Target, a RICIN domain-containing protein from Nonomuraea: MLTATAPSASAAPAIPDSFTIRPKAATSLCVKAPAHPASGSGEANGSVVLLEFCGSSWMPTTKTWTANRVSGTTDLYRIRRQWTNLCLEIGGWANHDAATALTWTCHSGANQTWRLRWDGGGWWEFRNEASLRCLDVRVHRAWTSLNQWGCHGGGEQQWVLIAA

Starting binder: MSERERIEEAVRRALEGRGPENVFAERHEDVYEVFFEVEDLYFDMADFGDYFVLNGVRIDSLEDLRKYVDAFIAYIRKYR

All structures and binding effects here are a prediction model's presumably reasonable guesses, not measurements.

## Mutant 1

Following binder substitutions F to L at position 24 and I to Y at position 76, predicted binding is greatly reduced. Originally, F24 in the first strand lies against target H36 and P37, and I76 in the second helix against target G91 and W104. Tyrosine may be too bulky there, but the mutant cannot be placed reliably, so the cause is uncertain. The starting binder remains the working design.

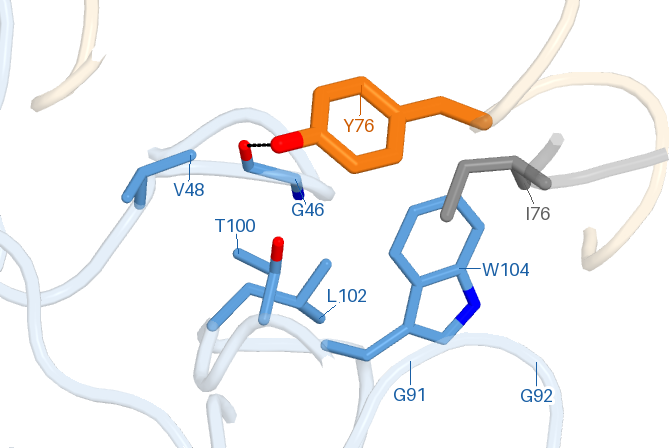
I to Y at position 76 near target G91, L102 and W104, with the old side chain gray, the new one orange and target residues blue. Here and below, any dashes link polar atoms that lie close in one sampled model; some don't hold up in repeat predictions, and the text doesn't count them.

## Mutant 2

With E to K at position 21 and D to G at position 40, predicted recognition of the target is much improved. Both are loop positions: 21 makes no lasting contact and 40 only grazes target N45, before and after. Binder F35 loses target P37, which hardly explains a gain. Removing two acidic side chains or freeing a turn with glycine might help indirectly. Both substitutions enter the working design.

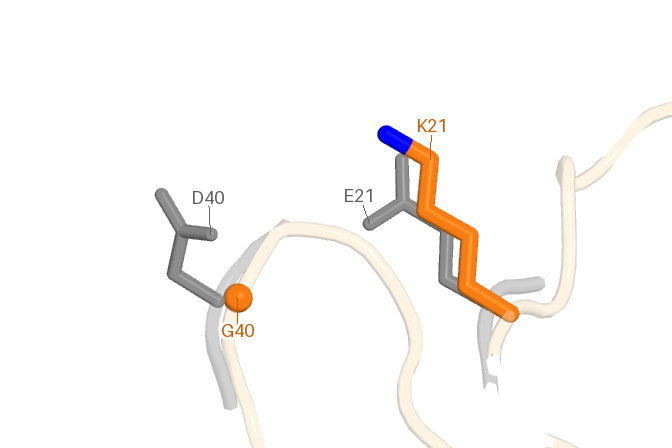
E to K at position 21 and D to G at position 40, with no target residue close enough to draw.

## Mutant 3

N to Y at position 22 with F to T at position 35: a worse predicted binder. Loop residue 22 trades target S39 for contact and a backbone hydrogen bond with H36. In the second strand, F35 covers target P34, A35, H36 and W58, whereas threonine only brushes P34 and H36. Binder F24 picks up W58, but the small, polar threonine probably leaves this patch underfilled. Neither substitution is kept.

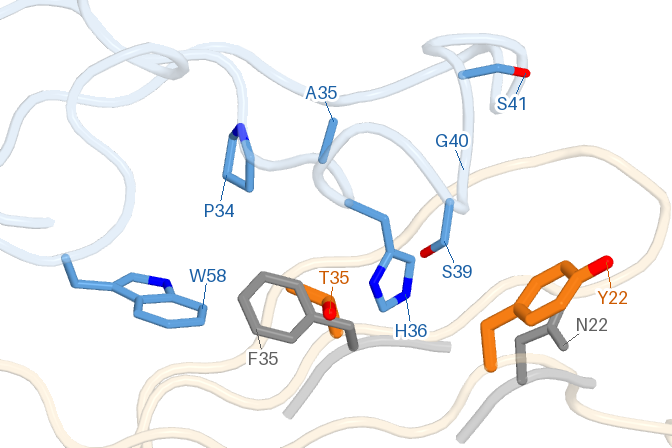
N to Y at position 22 and F to T at position 35, with target P34, A35, H36, S39 and W58.

## Mutant 4

The mutant with D to R at position 44 and V to L at position 53 is predicted to bind far worse than the working design. D44, in the third strand, rests on target P34, and V53, in the fourth, just reaches target W143. The mutant has no dependable bound arrangement. Both side chains grow, so crowding is plausible, and the pair is dropped.

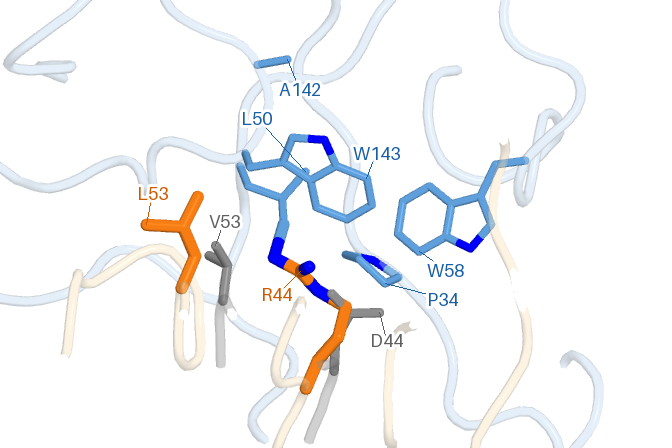
D to R at position 44 and V to L at position 53, with target P34, L50 and W143.

## Mutant 5

Following E to F at position 33, A to M at position 46 and R to E at position 80, predicted binding falls sharply. In the working design, strand residues E33 and A46 touch target W143, and E33 forms a salt bridge with target K32. Terminal R80 pairs with target E89 and lies on W104. The model cannot dock the mutant with confidence, but neither salt bridge could survive, and E80 would presumably repel E89. All three are discarded.

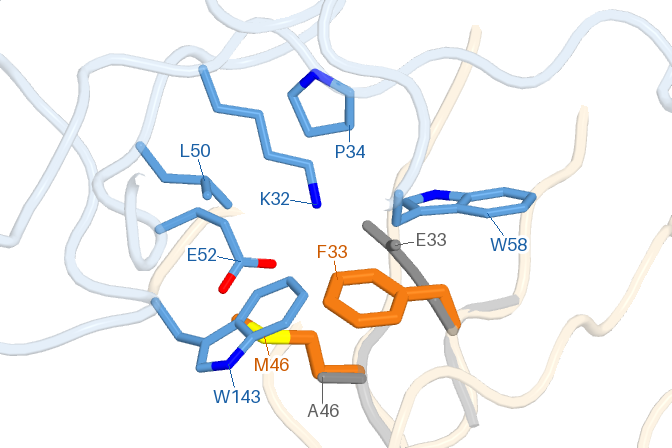
E to F at position 33 and A to M at position 46, laid onto the earlier design's pose near target K32, E52 and W143.

## Mutant 6

With F to V at position 24 and Y to F at position 79, predicted recognition is much poorer. Residue 24 shifts from target A38 and S39 to H36 and P37, and binder F35 regains P37. Residue 79, in the second helix, loses its hydroxyl but stays on target G92. These modest changes do not account for so large a drop. The working design stands.

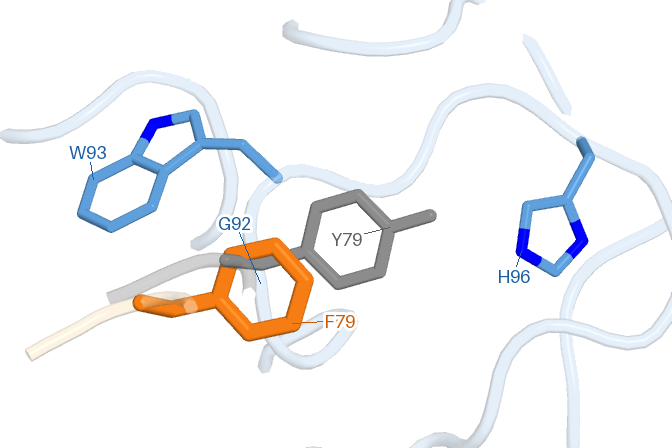
Y to F at position 79, with target G92, W93 and H96.

## Mutant 7

H to Q at position 28 with E to R at position 33: a far worse predicted binder. In the first strand, residue 28 stays on target W58 but moves its hydrogen bond from target E52 to S56. R33 replaces the salt bridge to target K32 with one to E52, which looks attractive, since E33 sat close to that like charge. However, binder D44 now approaches E52, and binder F35 trades target A35 for P37. Leaving K32 unpaired may contribute too. Neither is retained.

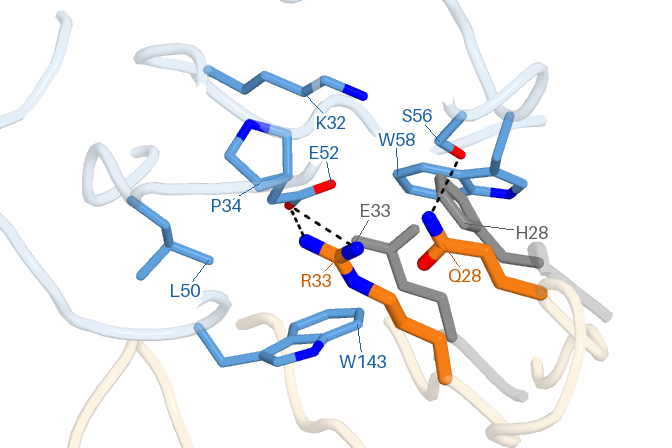
H to Q at position 28 and E to R at position 33, with target K32, E52, S56 and W58.

## Mutant 8

Carrying F to V at position 24 and Y to L at position 42, this mutant is predicted to bind better. V24 leaves target A38 and S39 for H36, and binder F35 gains P37. In the third strand, L42 touches target A35 and H36, giving up tyrosine's contacts with P34, A44 and S47 and its hydrogen bond to the H36 backbone. The main-chain hydrogen bond to target N45 survives. Since mutant 6 also has V24, the partner substitution evidently matters, and leucine may fit this loop more easily. Both are carried forward.

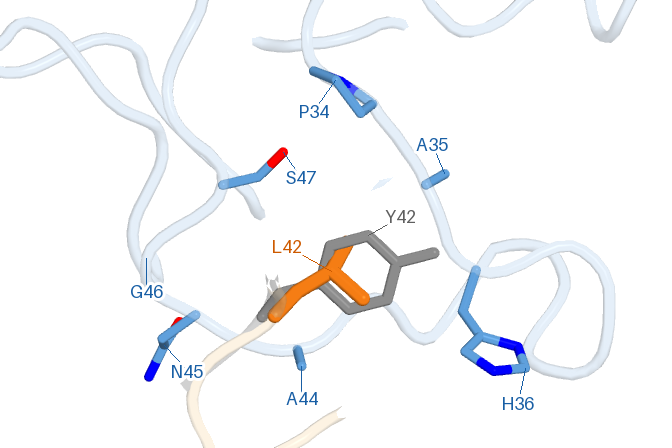
Y to L at position 42, with target P34, A35, H36, A44, N45 and S47.

## Mutant 9

Following V to A at position 24, F to Y at position 35 and E to P at position 37, predicted binding is greatly weakened. Beforehand, V24 touches target H36, E37 grazes it, and F35 spans target A35, H36, P37 and W58. No reliable complex emerges for the mutant. Proline lacks a backbone NH and may disrupt the second strand, though a buried hydroxyl at 35 or lost bulk at 24 could also matter. None is kept.

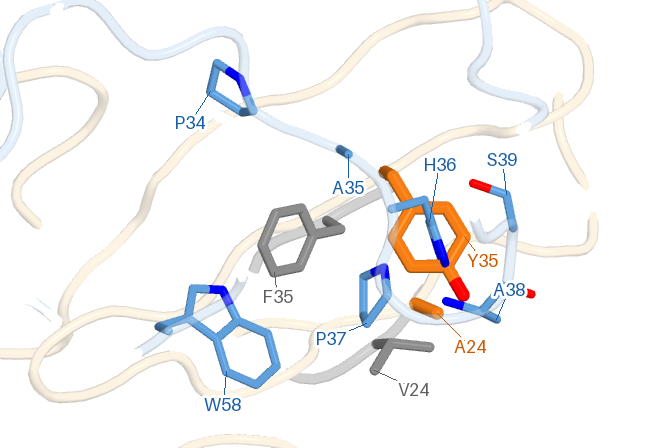
V to A at position 24 and F to Y at position 35, laid onto the earlier design's pose near target A35, H36, P37 and W58.

## Mutant 10

With E to I at position 3 and D to Y at position 47, predicted recognition is far poorer. Neither position, in the first helix and third strand respectively, holds a contact before or after. Elsewhere, binder L42 loses its main-chain hydrogen bond to target N45 and binder F48 leaves target W143. New contacts, including a salt bridge from binder D44 to target K32, apparently do not compensate. The effect seems indirect, and the working design is unchanged.

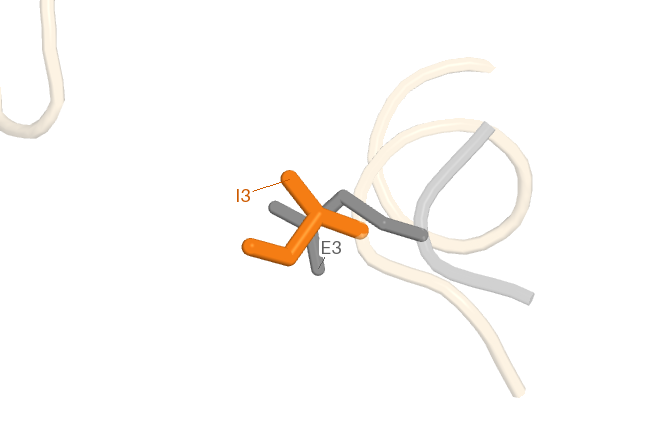
E to I at position 3, with no target residue close enough to draw.

## Mutant 11

E to F at position 26, F to I at position 35 and R to H at position 80: a better predicted binder. In the first strand, F26 keeps target W58 and adds P37, ring-shaped partners well suited to an aromatic side chain. I35 releases those same two residues while holding A35 and H36, so the substitutions may complement each other. H80 stays on target W104 and exchanges the E89 salt bridge for hydrogen bonds to E89 and the G92 backbone. Their contributions cannot be separated, and all three join the working design.

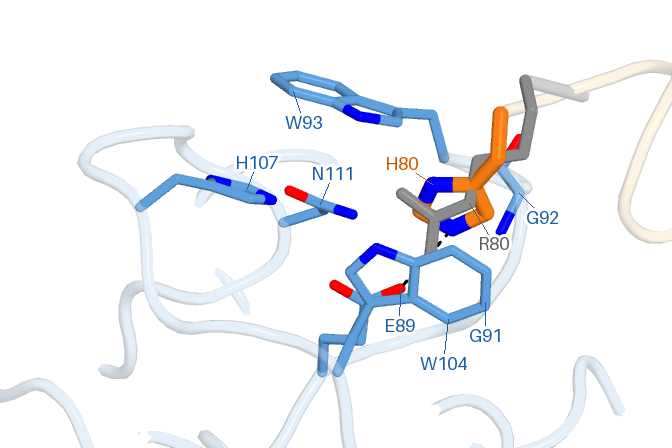
R to H at position 80, with target E89, G92 and W104.

## Mutant 12

The mutant with L to K at position 42 and Y to F at position 75 is expected to bind worse. K42 keeps target A44 and the main-chain bond to N45, and gains a hydrogen bond to the S41 backbone, but loses leucine's contacts with P34, A35 and S47. In the second helix, F75 still touches target G91 but lacks the hydroxyl that bonded to its backbone. Either loss could explain the decline, and both substitutions are dropped.

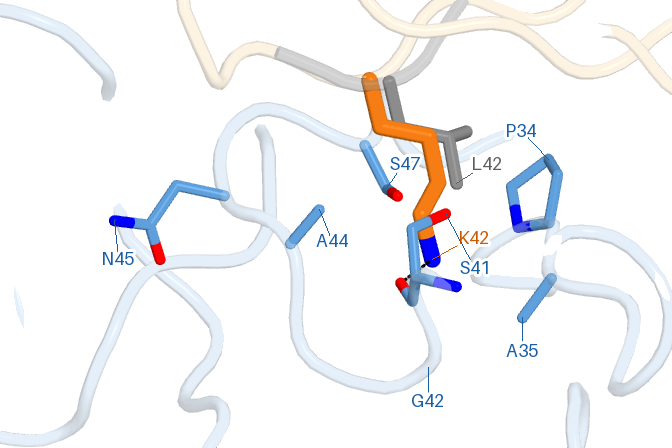
L to K at position 42, with target P34, A35, S41, A44, N45 and S47.

## Mutant 13

Following E to N at position 33 and L to Y at position 41, predicted binding drops steeply. N33 keeps target W143 but loses the salt bridge to K32, which binder D44 takes over. In the third strand, Y41 keeps target W104 but loses N45. Binder I35 also slips off target A35, and binder E37 off target A44. As in mutant 10, pairing K32 with D44 may signal a less favorable seating. The working design stays.

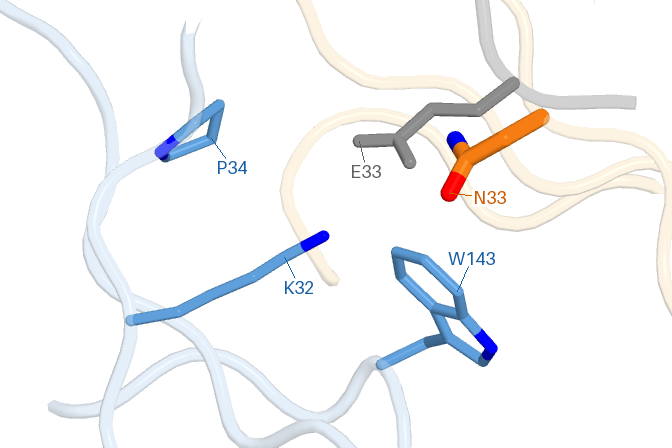
E to N at position 33, with target K32, P34 and W143.

## Mutant 14

With D to A at position 44 and Y to F at position 79, predicted recognition improves. A44 keeps target P34 and adds W143, which binder V53 now also contacts, although binder H28 leaves it. F79 lies on target G92 as tyrosine did. Replacing a carboxylate with a methyl group beside two nonpolar rings is the likelier source of the gain, but it is not tested alone. Both substitutions are adopted.

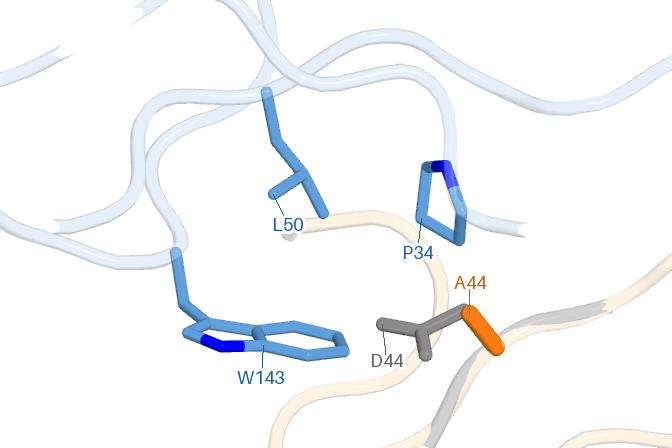
D to A at position 44, with target P34, L50 and W143.

## Mutant 15

A to D at position 46 with F to Q at position 79: a much worse predicted binder. A46 sits against target W143 and F79 against target G92, and the mutant finds no convincing placement. A charge facing tryptophan is probably costly, as may be losing a flat ring over glycine's exposed backbone. Neither is kept.

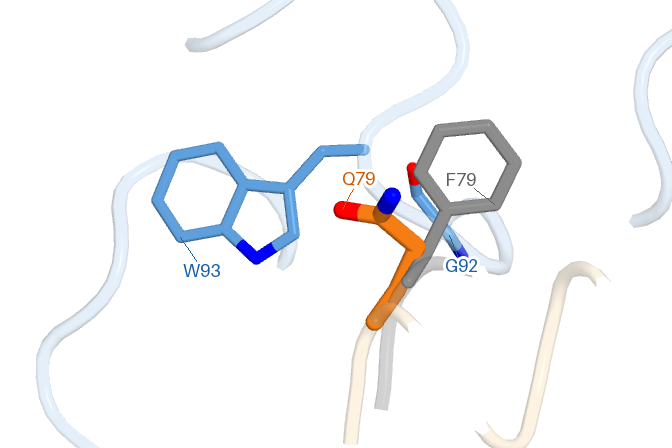
F to Q at position 79, with target G92 and W93.

## What the predictions favor

The best design is mutant 14, which has a confidently modelled interface and is predicted to bind far better than the start.

Final binder: MSERERIEEAVRRALEGRGPKNVVAFRHEDVYEVIFEVEGLLFAMADFGDYFVLNGVRIDSLEDLRKYVDAFIAYIRKFH

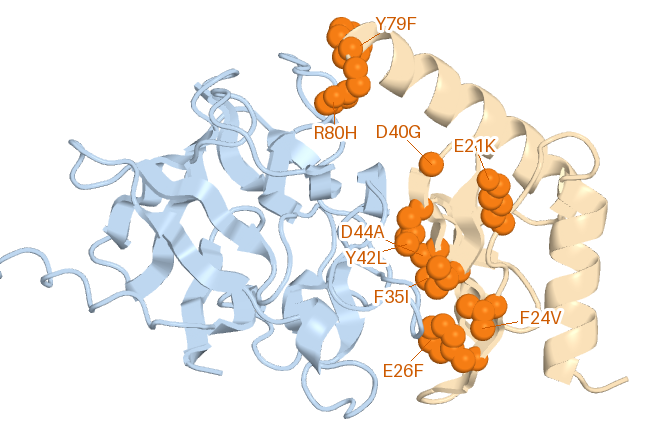
The final complex, with the target pale blue, the binder pale orange and side chains that differ from the start as orange spheres.

Because substitutions always come in groups, these preferences are inferences. Against the target's P34 to P37 stretch and W58, the predictions favor nonpolar binder residues: V24, F26, I35 and L42, with the backbone of 42 bonded to target N45. Around target P34 and W143, they favor small, uncharged A44 and A46, backed by V53. E33 pairs with target K32, and every mutant that replaces it fares much worse.

At the target's G91, G92 and W104, they favor aliphatic binder residues L41 and I76, the hydroxyl of Y75, an aromatic ring at 79, and a residue at 80, such as histidine, that can donate a hydrogen bond to target E89. At the edge of the interface, K21 and G40 are favored together, for unclear reasons.

The changes to avoid, on these predictions, are charge or bulk at 44 and 46, polar side chains at 35, lysine at 42, an acid at 80 and proline in the second strand.